Interviewer: Our target is a nuclear transport factor 2 family protein from Salinispora: METLENADAENFAKLLREDVRVTMPPDPLWIVGRDVFVAVLVAQFDPASPAYFGTWRALPAHANGQPAIAGYVRRPGEAIYRPQVLNVFRIDEGMIAEITAFSPEVFASFNLPDSL

The starting binder is this nanobody: QVQLVETGGGLVQAGGSLRLSCAASGRTSDIDFMAWFRQAPGTEREFVALIDSRGKTRYADSVKGRFVISRDNDKNMAYLQMNSLKSEDTAIYYCGALEPDPNRFYGYSEEDWYWGQGTQVTVSS

The two are predicted to dock like this:
């Protein structure tokens, strides 16, 4: 949670198991490996990158008894934080073994705010 | 469309060096990431090294300190300098490129990447 708001992709990466799986229902499964996932994420957090996504706020949540983080992003040039992703984590032996990333459409179903 | 062509593969003795090149052509202006992957017979394609348009790099643990990825954005080229080669480095090396969608936060799969046809590297013991 703190790493998302601080845009600290490298410290987040330390929590990921080497064989971590990332899925994005209902879209096709995404994974090319932990290192590629982290590299794209680092670029999306870096204001100097053409892939920069904006600044982030996070709310804690739970989904199906699993810890989750609701990510809100303020895109460059915008004033408010809009829903972007609900990340649900499977923890195995203290490491993130799986991330399931739900699109913003599910936020209303979780009683999450529509902006921050 | 982006096309990638790898060159520089070959046969080398253990302890030796090779330099691979990857030339990108077509609509190359939006490519942010270039990377090298490799695949030995009977295995899945594995990550080797990645470089973004700003020169930031990331390496697989198995190659750190031995391989160096670099890039020439003006020529749309990526390079992999492979030093201290070992027999386990024997594989087909593939160049990959990714143009991230500006509206898509992570979630890129193998199908989102452009791939070359590969170049064989064989390290004799």
């Amino acid at each position: 949670m703190e790493t998302l708001e601080n845009a600290d992709a490298e410290n987040f990466a330390k929590l990921l198991r080497e064989d971590v799986r990332v899925t994005m229902p209902p879209d096709p499964l995404w994974i090319v490996g932990r290192d590629v996932f982290v590299a794209v994420l680092v670029a999306q957090f870096d204001p100097a990158s053409p892939a920069y996504f904006g600044t982030w706020r996070a709310l804690p949540a739970h989904a199906n008894g699993q810890p989750a983080i609701a990510g809100y992003v303020r895109r460059p040039g915008e004033a408010i934080y809009r829903p972007q992703v609900l990340n649900v984590f499977r923890i195995d032996e203290g490491m993130i073994a799986e991330i399931t990333a739900f699109s913003p459409e599910v936020f209303a179903s979780f009683n999450l705010p529509d902006s921050l | 469309q982006v096309q990638l062509v790898e060159t520089g593969g070959g046969l080398v003795q253990a302890g030796g060096s090779l330099r691979l090149s990857c030339a990108a052509s077509g609509r190359t202006s939006d490519i942010d990431f270039m990377a090298w992957f490799r695949q030995a017979p009977g295995t899945e394609r594995e990550f080797v090294a990645l470089i973004d348009s700003r020169g930031k790099t990331r390496y697989a643990d198995s190659v750190k300190g031995r391989f160096v990825i670099s890039r020439d954005n003006d020529k749309n080229m990526a390079y992999l300098q492979m030093n201290s080669l070992k027999s386990e480095d024997t594989a087909i090396y593939y160049c990959g490129a990714l143009e991230p969608d500006p509206n898509r936060f992570y979630g890129y799969s193998e199908e989102d990447w452009y791939w070359g046809q590969g170049t064989q590297v064989t390290v004799s013991s």

How does it sit, numbering each chain sequentially rather than by an antibody scheme?

Designer: All structures and binding outcomes here are computed predictions, not measurements. The binder's Phe33, Phe47 and Leu50 cover a helical stretch of the target around Val36, Ala39 and Val40. In CDR2, Arg54 and Lys56 form salt bridges with target Asp46, and Arg58 pairs with target Glu10 and Asp35. CDR3 lays Phe105 and Tyr106 against a largely hydrophobic surface. Each trial is compared with the reference, the best design so far.

Interviewer: What do D32K and F33Q do in CDR1?

Designer: Predicted affinity decreases sharply. Asp32 only grazes the target, but Phe33 rests against target Ala39, Val40 and Ala43. A polar glutamine may suit that nonpolar patch poorly, though the mutant has no reliable pose and the charge reversal could also matter.

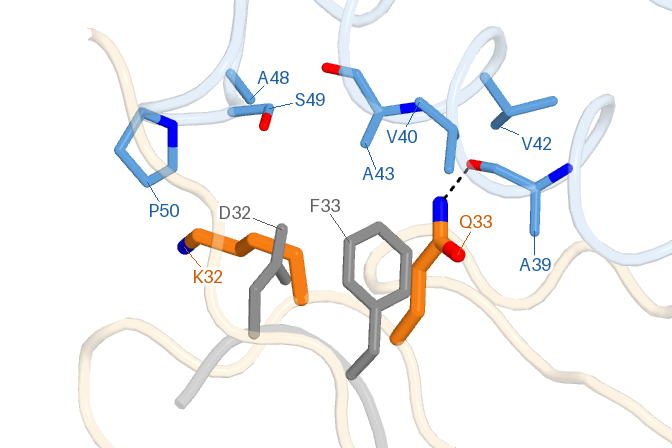
D32K and F33Q near target Ala39, Val40 and Ala43, with old side chains gray, new ones orange and target residues blue. Only one of the repeated predictions is pictured each time, with dashes for its possible hydrogen bonds; the text follows the consensus of the predictions, so the two can differ.

Interviewer: What about G107K with W113F, in CDR3?

Designer: The design ranks about level with the reference. Lys107 reaches target Met24 and Ile31, where glycine offers little contact, and Phe113 takes over tryptophan's contact with target Val36. A smaller aromatic seems sufficient there, but neither mutation is kept.

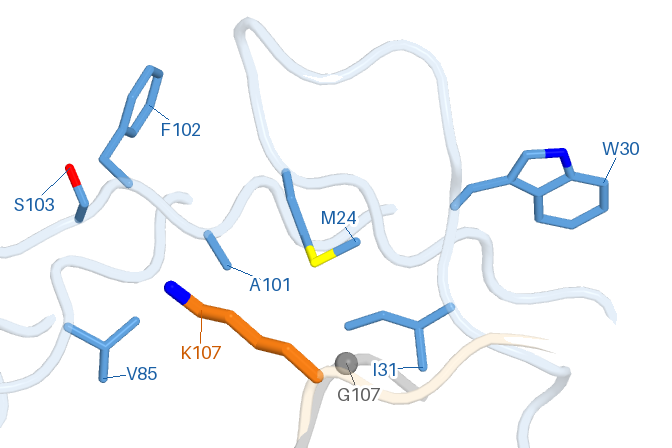
G107K beside target Met24, Trp30 and Ile31.

Interviewer: And S29D with G107L?

Designer: Predicted affinity is essentially unchanged, so the reference stays. Binder position 29 makes no lasting contact as either residue. Leu107 settles against target Met24 and Ala101, but the binder's Tyr106 loses Ala101, so this may simply trade one contact for another.

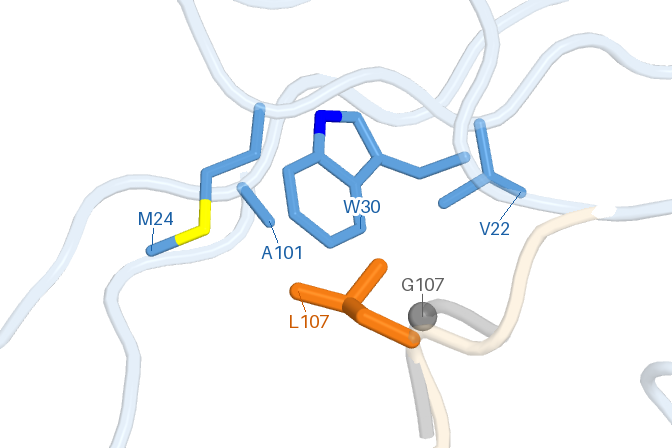
G107L among target Val22, Met24, Trp30 and Ala101.

Interviewer: Suppose G107L comes with S109T.

Designer: That pair is computed to be about neutral and is left behind. Leucine makes the same trade, while Thr109 keeps serine's contact with target Trp30 and adds target Leu29, plausibly through its extra methyl group.

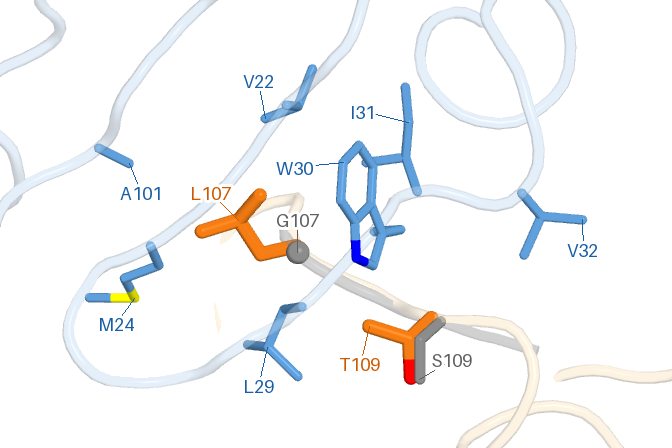
G107L and S109T with target Met24, Leu29, Trp30 and Ala101.

Interviewer: How do F33L and Y106F fare?

Designer: The ranking hardly moves, and the reference stands. Leu33 retains target Ala39 but gives up Val40 and Ala43. Phe106 preserves the ring's packing and the backbone hydrogen bond to target Gln44. Without the hydroxyl it loses the bond to target Asn87, which therefore looks dispensable.

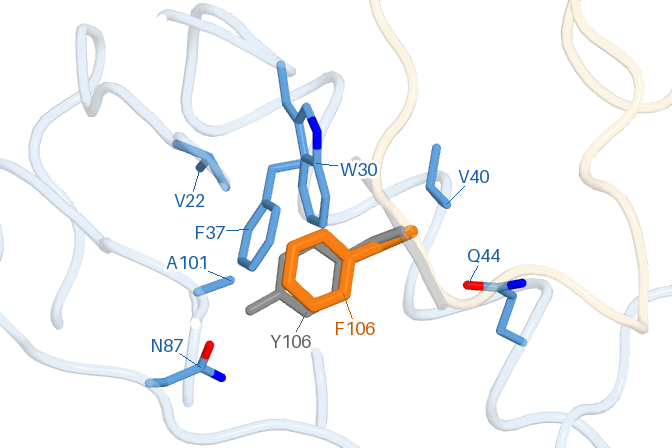
Y106F near target Val22, Phe37, Gln44 and Asn87.

Interviewer: What happens with G107P and S109T?

Designer: Predicted affinity stays about the same, and neither is adopted. Proline, unlike glycine, nestles against target Val22, Ile31 and Phe37, and Thr109 again adds target Leu29. The binder's Tyr106 loses target Phe37 and its backbone bond to Gln44, so gains and losses may cancel.

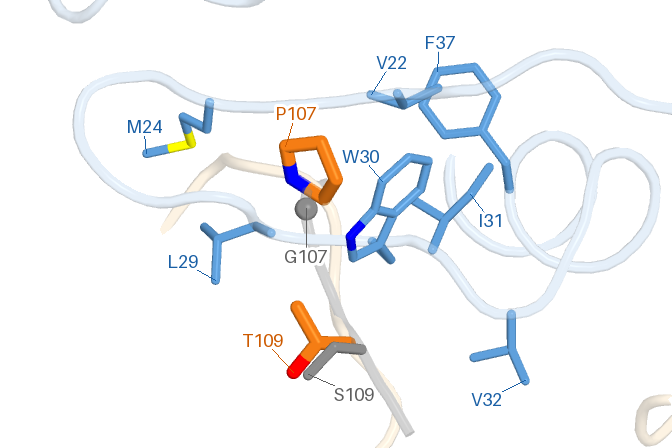
G107P and S109T alongside target Val22, Leu29, Ile31 and Phe37.

Interviewer: In CDR2, what comes of R54Y and R58H?

Designer: The design ranks lower. Tyr54 exchanges the salt bridge to target Asp46 for packing along the target's Ala48 to Pro50 loop and a hydrogen bond to its backbone. His58 touches target Ala39 but loses the bridges to Glu10 and Asp35. The new contacts probably cannot replace charge pairing, though this trial does not separate the mutations.

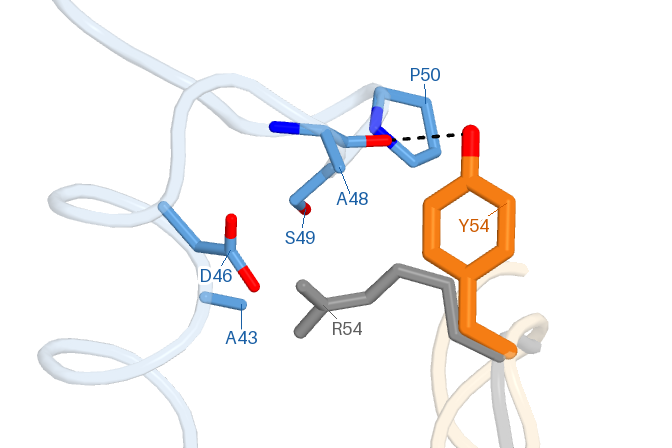
R54Y beside target Asp46, Ala48, Ser49 and Pro50.

Interviewer: What about K56R with P100L?

Designer: Predicted affinity increases, and this becomes the reference. Arg56 keeps lysine's salt bridge to target Asp46 and adds packing against Val42. Leu100 reaches target Val40 and Ala51, where proline has no consistent contact. Adding nonpolar contact while preserving charge is a plausible reason, but either mutation, or both, could be responsible.

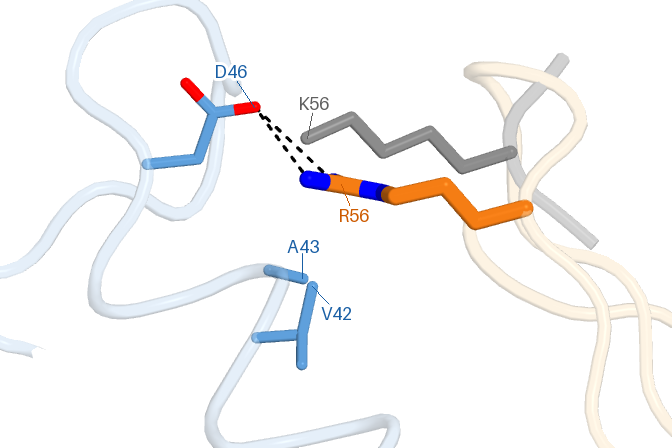
K56R with target Val42, Ala43 and Asp46.

Interviewer: From there, what do R54L and G107L do?

Designer: Together they are computed to be roughly neutral, and are not kept. Leu54 gives up the bridge to target Asp46 and leans on Ser49, while Leu107 extends to target Met24, Trp30 and Ala101. The binder's Arg56 still pairs with that aspartate, which may make the charge at 54 expendable.

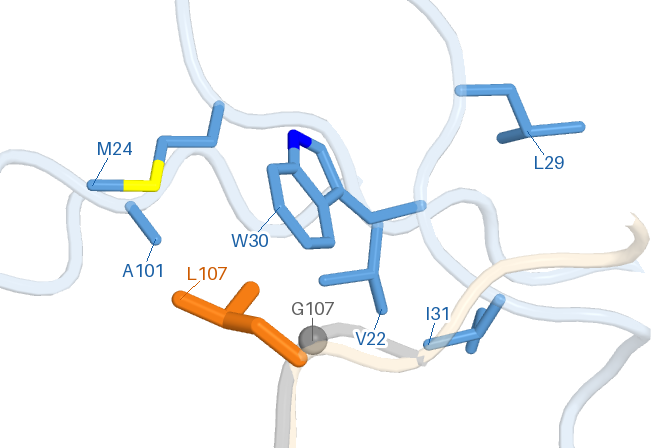
G107L near target Met24, Trp30 and Ala101.

Interviewer: And Y108M with S109L?

Designer: This ranks alongside the reference, which remains. Met108 holds tyrosine's contact with target Val40 and adds Ile31. Leu109 loses serine's contact with target Leu29 and only brushes Pro28 and Trp30. Binder position 108 apparently manages without an aromatic ring.

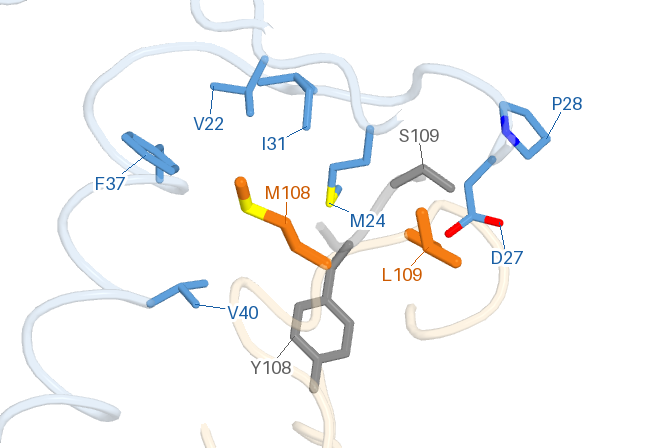
Y108M and S109L among target Pro28, Ile31 and Val40.

Interviewer: What is the effect of R104G and Y106G?

Designer: The pair is computed to be favorable and joins the reference. Gly104 lacks arginine's backbone hydrogen bond to target Gln44 and just skims the surface. Gly106 gives up all of tyrosine's steady contacts, including packing against target Val22 and Phe37 and bonds to Gln44 and Asn87. The binder's Phe105 also loses packing, while Arg54, Arg56 and Tyr108 gain some. The contacts do not explain the improvement. Glycines might let the loop relax, but that is conjecture.

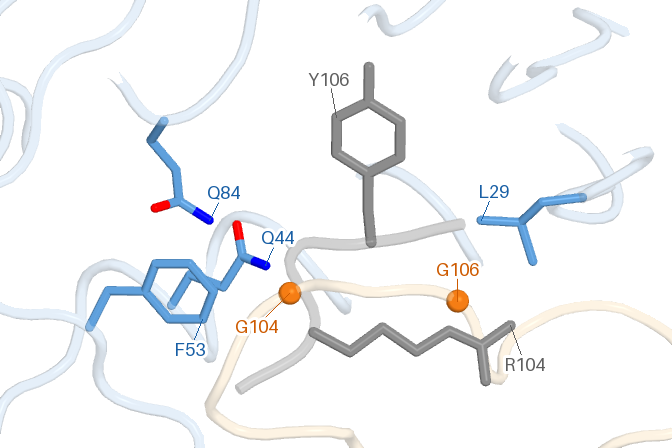
R104G and Y106G near target Gln44, Phe53 and Gln84, with the old binder laid onto the new pose.

Interviewer: How about R54S and R58N?

Designer: That design ranks far lower, and its pose shifts. Ser54 loses the bridge to target Asp46, and Asn58 loses those to target Glu10 and Asp35. Both short, neutral side chains scarcely reach the target. Since R54L is tolerated in an earlier pair, I suspect the loss of Arg58 more.

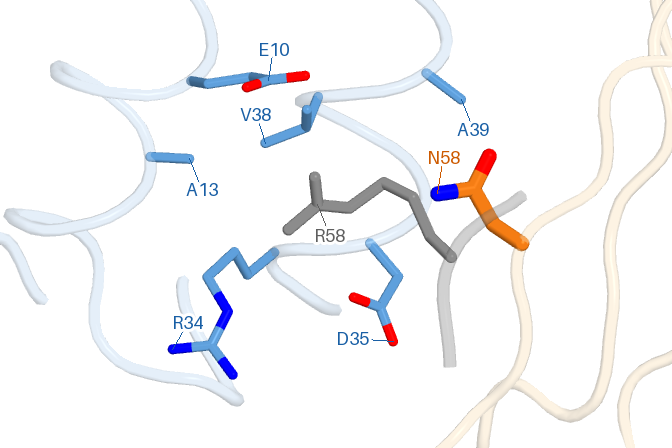
R58N beside target Glu10, Asp35 and Ala39.

Interviewer: What if R58N accompanies L50F?

Designer: Predicted affinity decreases steeply, with no dependable pose to inspect. In the reference, Leu50 fits against target Val36 and Ala39, where a phenyl ring might crowd the helix. Asparagine also lacks the charge behind Arg58's salt bridges. Either could contribute.

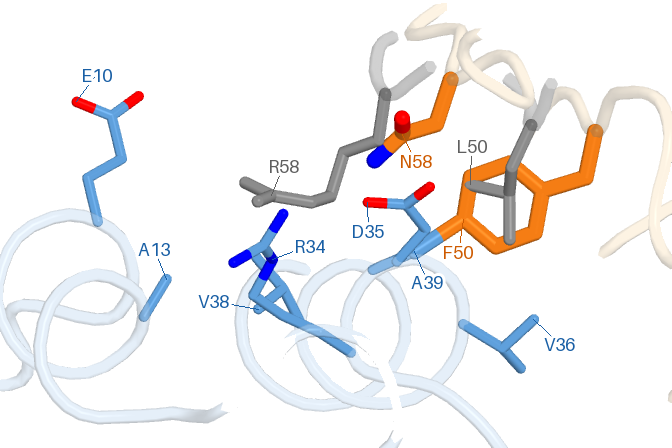
L50F and R58N with target Glu10, Asp35, Val36 and Ala39.

Interviewer: And R58L with S109D?

Designer: The combination is computed to be strongly unfavorable, and the binder's placement is again uncertain. Leucine cannot pair with target Glu10 or Asp35. Ser109 in the reference shares a backbone-to-backbone hydrogen bond with target Trp30. Aspartate could keep that in principle, but would bring charge near a hydrophobic loop.

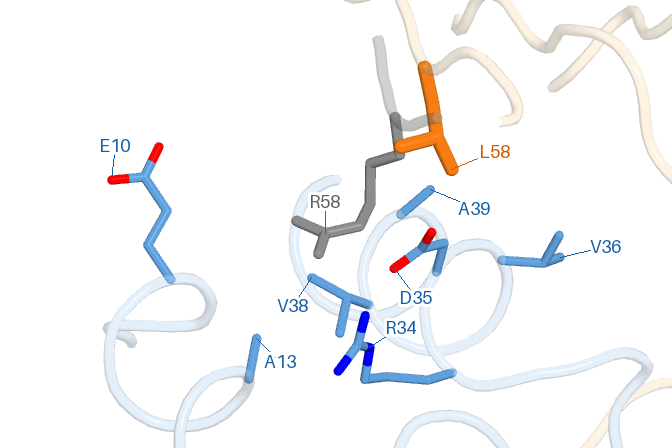
R58L near target Glu10, Asp35 and Val38.

Interviewer: What do F33L and G106S give?

Designer: There is no appreciable change in predicted affinity, so the reference holds. Leu33 keeps target Ala39 and loses Val40, while Ser106 adds only a glancing touch on target Trp30. Leucine again seems an adequate substitute at 33.

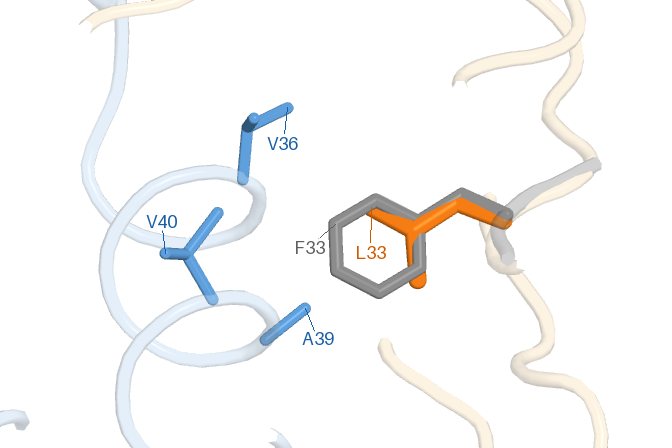
F33L beside target Val36, Ala39 and Val40.

Interviewer: Which design is best overall?

Designer: The one carrying K56R, P100L, R104G and Y106G. It ranks far higher than the start, with moderate confidence in its predicted interface. Its sequence is: QVQLVETGGGLVQAGGSLRLSCAASGRTSDIDFMAWFRQAPGTEREFVALIDSRGRTRYADSVKGRFVISRDNDKNMAYLQMNSLKSEDTAIYYCGALELDPNGFGGYSEEDWYWGQGTQVTVSS

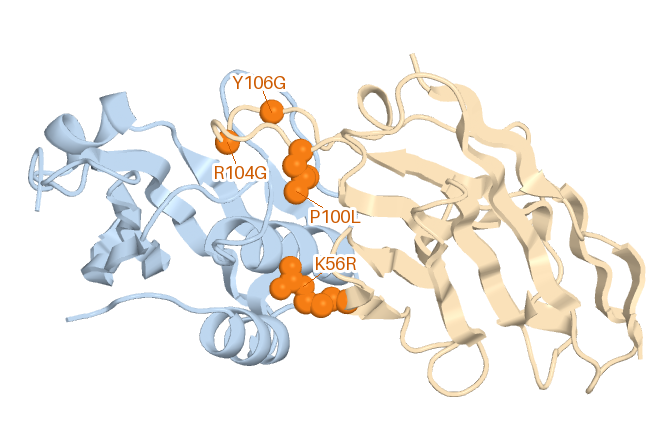
The whole final complex, with the target pale blue, the binder pale orange and side chains that differ from the start as orange spheres.

Interviewer: So what does this target want from a binder?

Designer: The predictions favor nonpolar cover over the target's Val36, Ala39 and Val40, flanked by positive charges that reach its acidic residues. The binder's Phe33, Phe47, Leu50, Tyr108 and Trp113 supply the cover, with leucine tolerated at 33, methionine at 108 and phenylalanine at 113.

For charge, they favor arginine at binder position 58, facing target Glu10 and Asp35. Every design replacing it ranks lower, although each carries a second mutation. Arg56, facing target Asp46, is favored together with a hydrophobic Leu100, while binder position 54 looks more forgiving. In CDR3, glycines at 104 and 106 are favored as a pair, and extra packing at 107 brings no evident gain.

The predictions argue against removing Arg58 and, more tentatively, against a bulkier residue at binder position 50 or a polar one at 33 alongside lysine at 32.